A surface of short polar side chains and scattered charges poses an awkward problem for a binder: there is little hydrophobic bulk to bury, and every hydrogen bond must compete with water. Such is this patch of strands and loops on a virion structural protein from Aurunvirus, approached here with an antibody Fv.

Target: MANTFRAFTKSSVGTSVATAYQVELGGASTKTAIVIGIALSNIHSSPINVDVQIDRPAVGTTAAPSDDVYLAKNIPIPSGSTLEIMAGQKLILEYNASATAGDKIVVTSDTASSLDVIVNALEITS

Starting Fv: VH: QVQLVQSGAEVKKPGSSVKVSCKASGYTFTYYSINWVRQAPGQGLEWMGEIIPRRGKTYYNEKFKAKATITADKSTSTAYMELSSLRSEDTAVYYCARISAENPDGFDYWGQGTTVTVSS VL: DIQMTQSPSSLSASVGDRVTITCRASQDIRRYLNWYQQKPGKAPKLLIYYASSLQSGVPSRFSGSGSGTDFTFTISSLQPEDIATYFCQQSLTNSWTFGGGTKVEIK

Predicted complex (target, then binder):
């Protein structure tokens, strides 16, 4: 068992959904992630609206990911501002062996080249 | 494999309308914005508009705002563009393309193009 | 809208030649500039993004450089299959605009 604090970054997110973090298989072992921070920075010259969503892998005949859960939906971020959305909360993300895929944090903006994201997580390898 | 497959060529008379389709496959349709780009014969590329299916939002180039109507059907993973009041200068190849999530807003996959010819 | 001025409008070169195309933006777009190749009768294909980053599967003879308002696209050794029109495109704003294109031909 290994416990590692790591930061994951995604830059210049635009109008298509980008993966800011995904739990991966740790070699032959699975991982659990405890997300302790998600910082969203508007790097554009105008206000932007941002979505942050948890995308869980489908298993079997499960419906499309359009039913995934939003951590933030259409939240405004002023130009030059950063928003921290975890506010002391912890989010647990897991690798799903049945789906052979891990949970994702996905992000998008209404504006081209407008959003930088930092995800801070504790990763636990079993 | 990511694919964008467009409807076939159209020959139209002035004053009529046309609706071009763009069916997406090989990826999660609601995760990517779809854009329409036109290319008049022997000319360069002009961006016409964008639809963001996840948000239900559509943005238009002001030049085409009165000409084009862009929509999407999430259940069939298909984007549409309807051109109204067709004139001869609307003769062009019309492409759909998606915005990449992997690089800053590059159009990473394109449809094969739909030729619309407007002649009397 | 951000205007993109591309030069030259056409050029002819021999196989093995170094080819250089320039693109100028009407305002500072930092490094938000992409390059596309369009072969006759085909849709454009993304080659370079973020001024200098090579799209996956694109040969290393293609390169890009620049920032701010002035950008350069280079083919280090022109091949017969590189006959195409090349376009730049700004990706700073949702009003995506393209350069006028550069037609590259073999002598």
């Amino acid at each position: 068992m290994a416990n590692t604090f790591r930061a994951f970054t995604k830059s210049s997110v635009g109008t298509s959904v980008a993966t800011a973090y995904q739990v991966e298989l740790g070699g032959a072992s699975t991982k659990t992630a405890i997300v302790i921070g998600i910082a969203l920075s508007n790097i554009h010259s105008s206000p932007i609206n941002v979505d942050v969503q948890i995308d869980r892998p489908a298993v079997g005949t499960t419906a499309a990911p359009s039913d995934d859960v939003y951590l933030a939906k259409n939240i405004p971020i002023p130009s030059g501002s950063t928003l921290e959305i975890m506010a002391g909360q912890k989010l647990i993300l897991e690798y799903n062996a049945s789906a052979t895929a891990g949970d994702k944090i996905v992000v998008t903006s209404d504006t081209a080249s407008s959003l930088d994201v930092i995800v801070n997580a504790l990763e636990i390898t079993s | 494999q990511v694919q964008l497959v467009q409807s076939g060529a159209e020959v139209k008379k002035p004053g009529s309308s046309v609706k071009v389709s763009c069916k997406a496959s090989g990826y999660t349709f609601t995760y990517y914005s779809i854009n329409w780009v036109r290319q008049a014969p022997g000319q360069g590329l002009e961006w016409m508009g964008e639809i963001i299916p996840r948000r239900g939002k559509t943005y238009y180039n002001e030049k085409f705002k009165a000409k084009a109507t862009i929509t999407a059907d999430k259940s069939t993973s298909t984007a549409y563009m309807e051109l109204s009041s067709l004139r001869s200068e609307d003769t062009a190849v019309y492409y759909c393309a998606r915005i990449s999530a992997e690089n800053p807003d590059g159009f990473d996959y394109w449809g094969q193009g739909t030729t619309v010819t407007v002649s009397s | 809208d951000i205007q993109m001025t591309q030069s030259p409008s056409s050029l002819s070169a021999s196989v093995g030649d170094r080819v250089t195309i320039t693109c100028r933006a009407s305002q500072d777009i930092r490094r938000y500039l992409n390059w596309y190749q369009q072969k006759p009768g085909k849709a454009p294909k993304l080659l370079i993004y973020y001024a200098s980053s090579l799209q996956s599967g694109v040969p290393s003879r293609f390169s890009g450089s620049g920032s701010g308002t002035d950008f350069t696209f280079t083919i280090s050794s022109l091949q017969p299959e590189d006959i195409a029109t090349y376009f730049c495109q700004q990706s700073l704003t949702n009003s995506w605009t393209f350069g006028g294109g550069t037609k590259v031909e073999i002598k």

All structures and binding outcomes here are predictions, with no measured affinities behind them. Binder residues are marked HC or LC, for heavy or light chain, and unmarked residues are the target's. Numbering is sequential along each chain and follows no antibody scheme.

Trial 1, HC R55F+A101G, is predicted to be helpful and becomes the running best. In CDR-H2, HC Arg55 had a salt bridge to Asp51 and hydrogen bonds to Asn74 and the Asn49 backbone. The phenylalanine instead lies across Asn49, Val50, Asp51, Asn74 and Thr108 through Asp110, suggesting that this polar patch can seat a flat ring. In CDR-H3, HC Gly101 gives up the alanine's packing on Ala18. Either change could account for the gain.

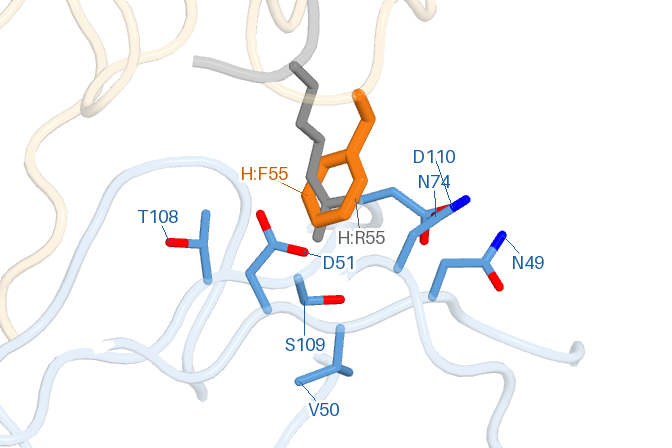
HC R55F amid Asn49, Asp51, Asn74 and Asp110, with the old side chain gray, the new one orange and target residues blue. In every panel, a dashed line is a polar contact in that particular model; the text counts only contacts that most of the models share.

Trial 2 combines HC K57R+Y59H+E102D with LC Y32F and is expected to be a weaker binder. HC Arg57 preserves the lysine's salt bridge to Asp110, but HC His59 loses the tyrosine's hydrogen bond to that residue's backbone. HC Asp102 trades a salt bridge with Lys10 for hydrogen bonds to Lys10 and Thr19, and LC Phe32 lacks the hydroxyl that bonded to Ser12. None of this is kept.

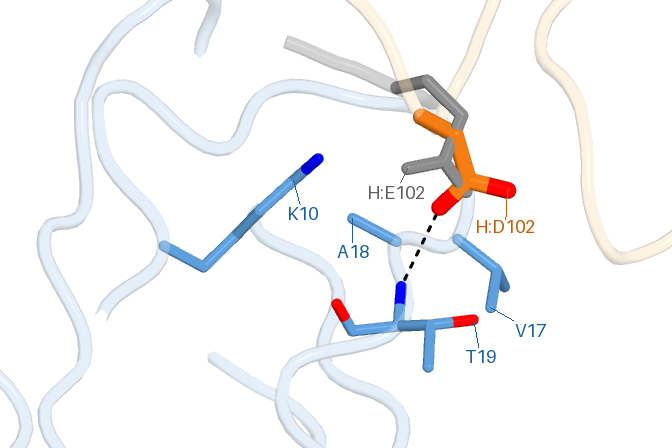
HC E102D beside Lys10, Val17, Ala18 and Thr19.

In trial 3, HC I99L is predicted to be helpful and is carried forward. Both isomers hydrogen-bond to Ser16 through the CDR-H3 backbone, while HC Ser33 loses a bond to Thr15. Leucine's different branching may fit better, but the contacts do not explain the gain.

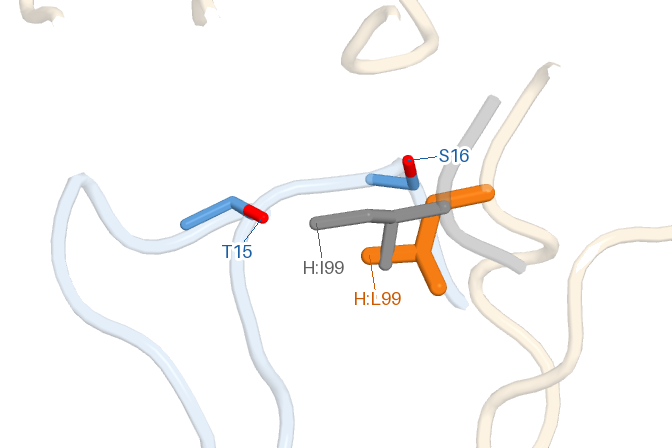
HC I99L beside Thr15 and Ser16.

Trial 4 shortens the same side chain with HC L99A, which is predicted to be harmful. The backbone bond to Ser16 survives, and HC Ser33 even regains its bond to Thr15. The leucine stays; its bulk presumably fills space or supports the loop as a methyl group cannot.

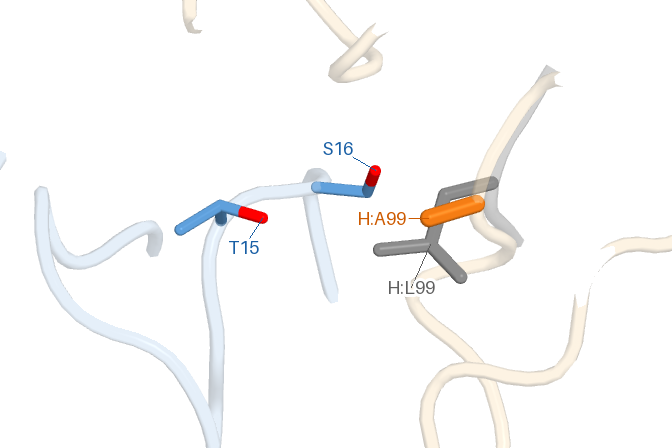
HC L99A beside Thr15 and Ser16.

Trial 5, HC S100A+P104G with LC R31N+Y32F, is expected to be a stronger binder and takes over as the running best. In CDR-L1, LC Phe32 exchanges the tyrosine's hydrogen bond to Ser12 for packing against Ser12 and Ser113. HC residue 100 still only grazes Ser16, and HC 104 and LC 31 have no lasting contact before or after. Nearby, HC Leu99 now rests on Thr15, and HC Glu102 holds Lys10 by a backbone hydrogen bond in place of a salt bridge. CDR-H3 may have resettled, but no single change can be credited.

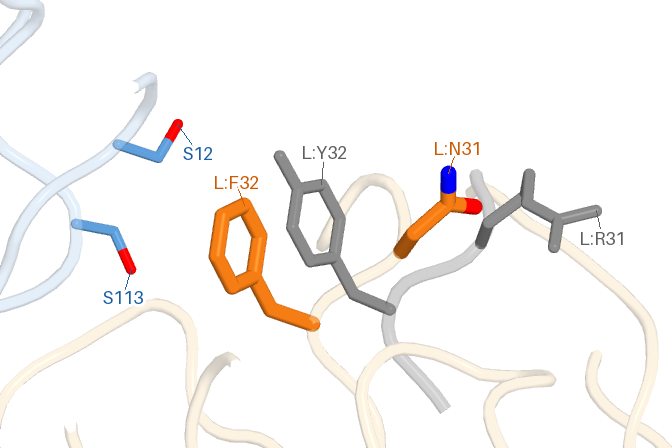
LC R31N+Y32F, shown with Ser12 and Ser113.

HC E102D alone, in trial 6, is predicted to be harmless but no improvement, so the glutamate stays. The shorter aspartate keeps the hydrogen bonds to Thr19, packs against Ala18 and Thr19, and swaps the backbone bond to Lys10 for a salt bridge. The new contacts may only repay the cost of shedding water.

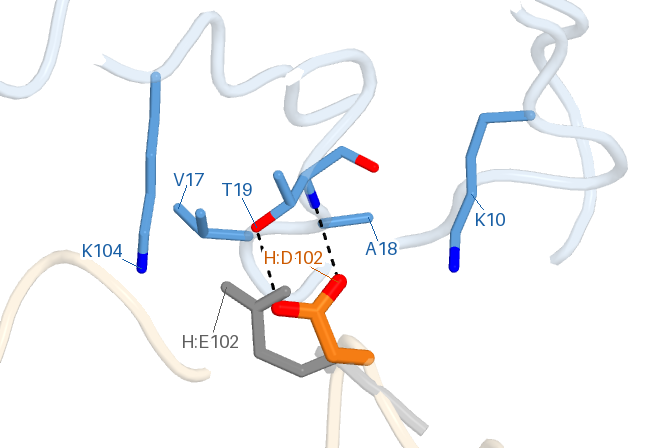
HC E102D among Lys10, Ala18, Thr19 and Lys104.

Trial 7, HC E102D+N103D, is expected to bind about as well as the running best and is not adopted. HC Asp102 now has both the backbone bond and the salt bridge to Lys10, while HC residue 103 finds no steady partner as amide or acid. Contacts lost between CDR-L3 and Ala112 may offset any benefit.

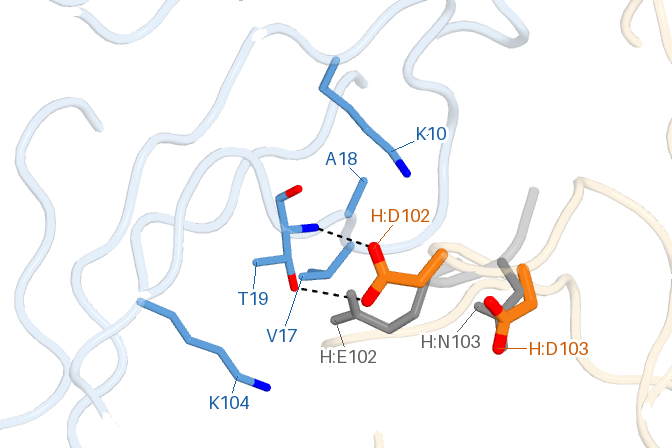
HC E102D+N103D, shown with Lys10, Ala18, Thr19 and Lys104.

Trial 8 makes HC Y31R+F55R+K57V+G101P, a combination predicted to be very harmful. No reliable binding geometry emerges, so only the old contacts can be read. The changes remove the tyrosine that engaged Val17, Asp55 and Asp67, the CDR-H2 phenyl ring, and the charge paired with Asp110. Proline may also distort CDR-H3. Since the starting design accommodated HC Arg55, that reversal is unlikely to be the whole cause.

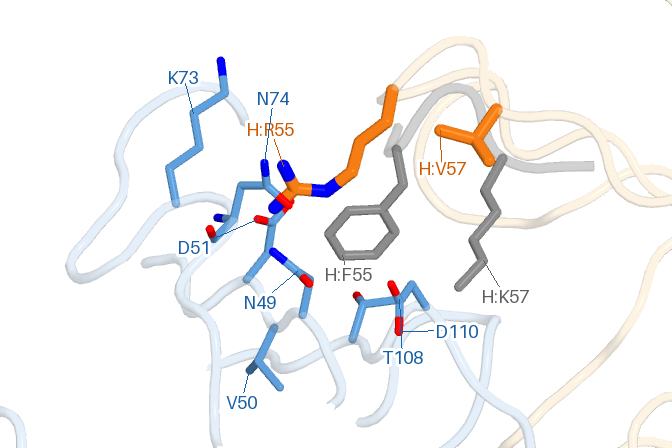
HC F55R+K57V laid onto the earlier design's pose, near Asn49, Asp51, Asn74 and Asp110.

With HC Y32K and LC L92F, trial 9 is expected to be a weaker binder. In CDR-H1, the lysine packs against Ser16 as the tyrosine did and adds a hydrogen bond to the Val17 backbone. In CDR-L3, either side chain merely brushes Ala112 and Ser113. These contacts leave the setback unexplained.

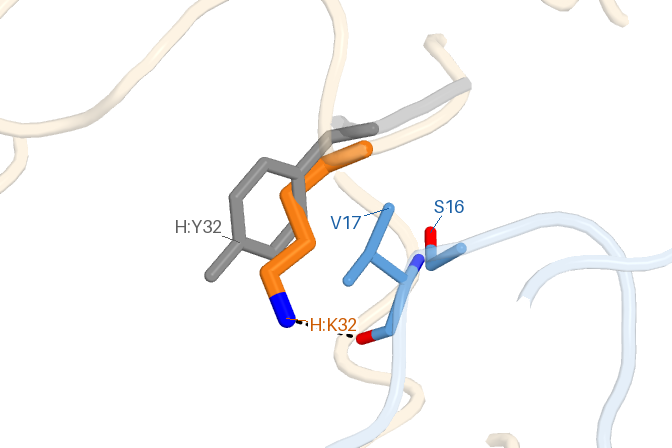
HC Y32K beside Ser16 and Val17.

Trial 10, HC R54Q+K57N+Y59W with LC N94R, is expected to be a much weaker binder. The salt bridges from HC Arg54 to Asp51 and from HC Lys57 to Asp110 disappear, and the Fv sits differently. HC Asn57 now bonds to Asp51 and Gln53, HC Trp59 leans on Asp51 and Asp110, and LC residue 94 leaves Ala112 for the backbone of Thr15, Ser109 and Asp110. These contacts seem a poor substitute for the charge pairs.

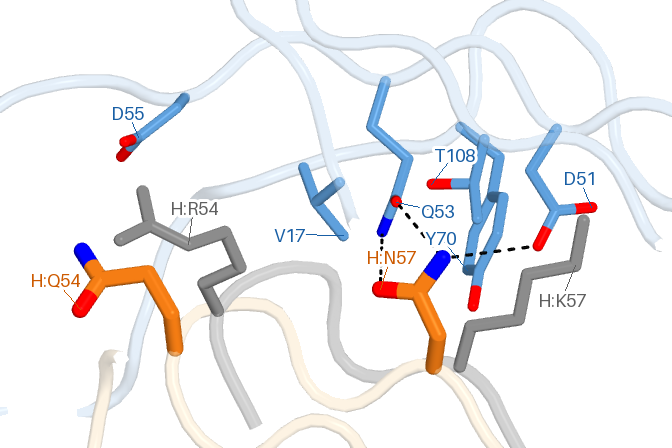
HC R54Q+K57N near Asp51, Gln53 and Asp55, with the old binder laid onto the new pose.

In trial 11, HC F55R+K57L+G101P with LC W96A is predicted to be severely harmful. The Fv cannot be placed with confidence. As in trial 8, the CDR-H2 ring and lysine are gone and CDR-H3 gains a proline, so the two may share a cause. Removing the tryptophan that lay against Ala112 could add to the damage.

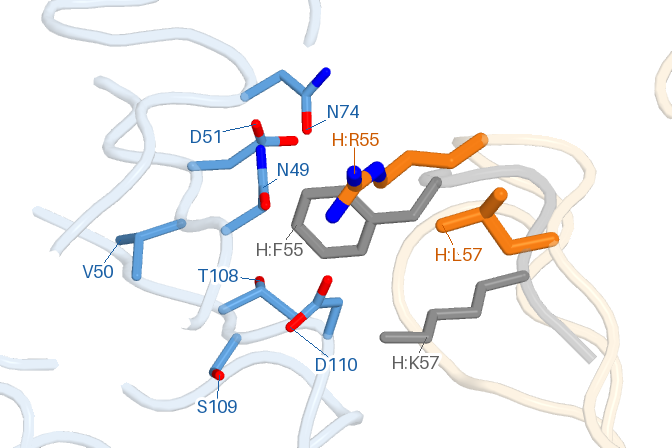
HC F55R+K57L laid onto the earlier design's pose, near Asp51, Asn74, Thr108 and Asp110.

Trial 12, HC R54G+F55V, is also expected to be a far weaker binder, with no dependable placement. Glycine cannot reproduce the arginine's bonds to Asp51 and Gln53, and valine is probably too small to cover the surface that lay under the ring.

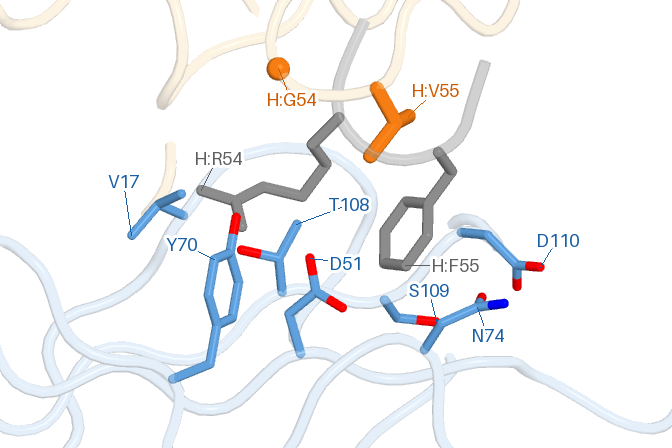
HC R54G+F55V, shown with Asp51, Asn74, Thr108 and Asp110.

The pair in trial 13, HC R54Y+E102I, is predicted to be very harmful. HC Tyr54 still packs against Asp51 and Thr108 and hydrogen-bonds to Asp51 and Gln53, but it cannot form the salt bridge. HC Ile102 loses the glutamate's bonds to Lys10 and Thr19. Lost polar pairing is a plausible cause at either site.

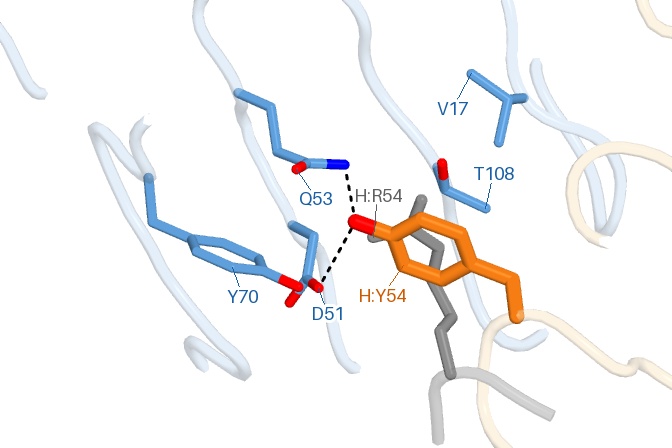
HC R54Y among Val17, Asp51, Gln53 and Thr108.

Trial 14 joins HC K57L+L99A+A100S to LC F32Y and is predicted to be harmful. HC Leu57 touches Asp110 without answering its charge, and HC Ala99, already unfavorable alone, loses the packing on Thr15 and Ser16. HC Ser100 remains peripheral, and the restored bond from LC Tyr32 to Ser12 evidently does not compensate.

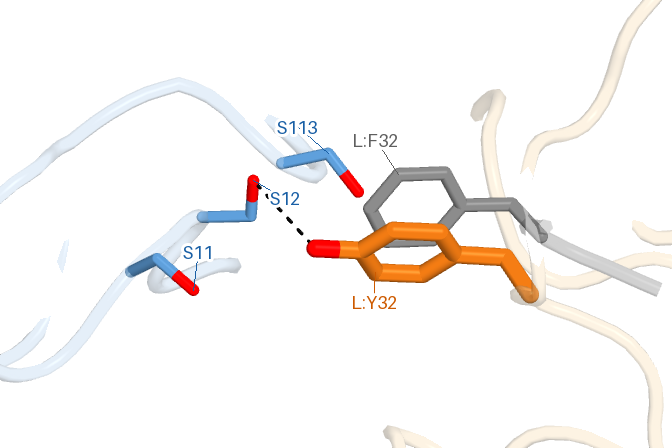
LC F32Y beside Ser11, Ser12 and Ser113.

Trial 15, HC Y31N+R54M with LC S91L+L92I, is expected to be a much weaker binder. HC Asn31 keeps its hold on Val17 but loses Asp55 and Asp67. HC Met54 packs against Asp51 and Thr108 without the arginine's salt bridge or bond to Gln53, again suggesting that bulk is not enough there. LC Leu91 gains a backbone bond to Ser113, while LC Ile92 stays at the margin.

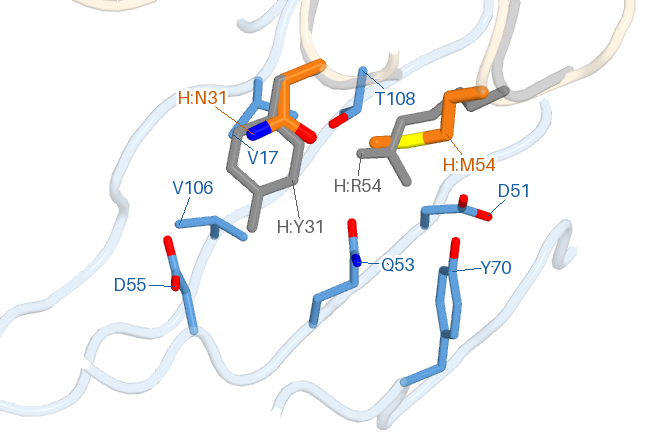
HC Y31N+R54M among Val17, Asp51, Gln53, Asp55 and Thr108.

In trial 16, HC K57N with LC F32L is predicted to be harmful. The short, neutral asparagine scarcely reaches Asp110, and the salt bridge goes. LC Leu32 gives up the ring's packing on Ser12 and Ser113, and LC Asn94 lets go of Ala112.

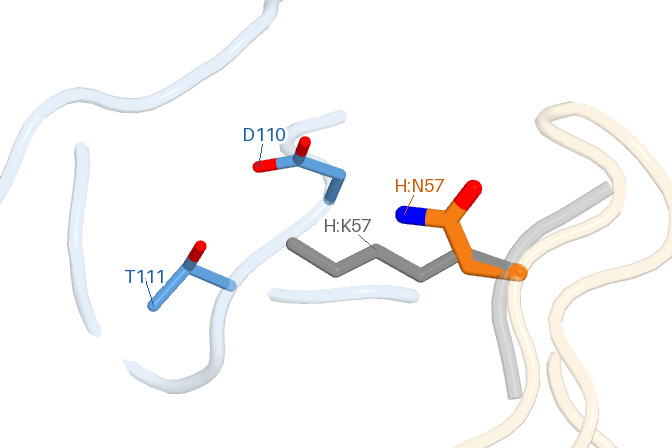
HC K57N beside Asp110 and Thr111.

Trial 17, LC F32S, is predicted to be harmless, leaving the running best in place. Serine loses the same packing and only skims Ser113, so the ring appears dispensable. That makes HC K57N the likelier culprit in trial 16, although leucine could carry a penalty of its own.

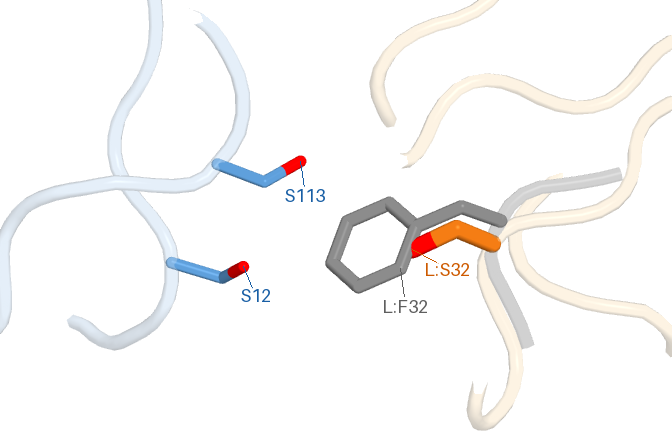
LC F32S beside Ser12 and Ser113.

The overall best is the design from trial 5, carrying HC R55F+I99L+S100A+A101G+P104G and LC R31N+Y32F. Its interface is modelled with confidence, and it is expected to be a much stronger binder than the starting Fv.

Final Fv: VH: QVQLVQSGAEVKKPGSSVKVSCKASGYTFTYYSINWVRQAPGQGLEWMGEIIPRFGKTYYNEKFKAKATITADKSTSTAYMELSSLRSEDTAVYYCARLAGENGDGFDYWGQGTTVTVSS VL: DIQMTQSPSSLSASVGDRVTITCRASQDIRNFLNWYQQKPGKAPKLLIYYASSLQSGVPSRFSGSGSGTDFTFTISSLQPEDIATYFCQQSLTNSWTFGGGTKVEIK

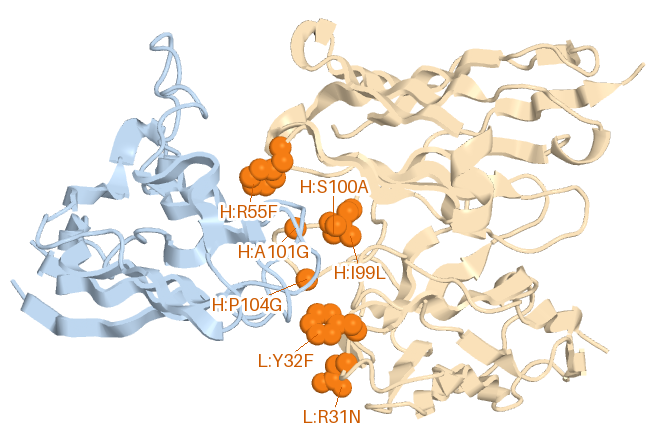
The final complex, with the target pale blue, the binder pale orange and side chains that differ from the start as orange spheres.

The predictions favor a CDR-H2 with an aromatic ring between positive charges: HC Phe55 over the patch around Asn49, Asn74 and Thr108, HC Arg54 against Asp51 and Gln53, and HC Lys57 against Asp110. Every variant that removes one of these features fares worse, though always alongside other changes. The cleanest evidence is at HC 99, beside Thr15 and Ser16, where leucine is preferred to both isoleucine and alanine.

More tentatively, the predictions favor keeping the tyrosines at HC 31, 32 and 59, and an acid of either length at HC 102, near Lys10 and Thr19. LC 32 accepts serine about as readily as phenylalanine. The things to avoid are neutralizing the CDR-H2 charges, removing its phenyl ring and, possibly, placing proline at HC 101. On this polar surface, an extra hydrogen bond or salt bridge is by itself no assurance of stronger predicted binding.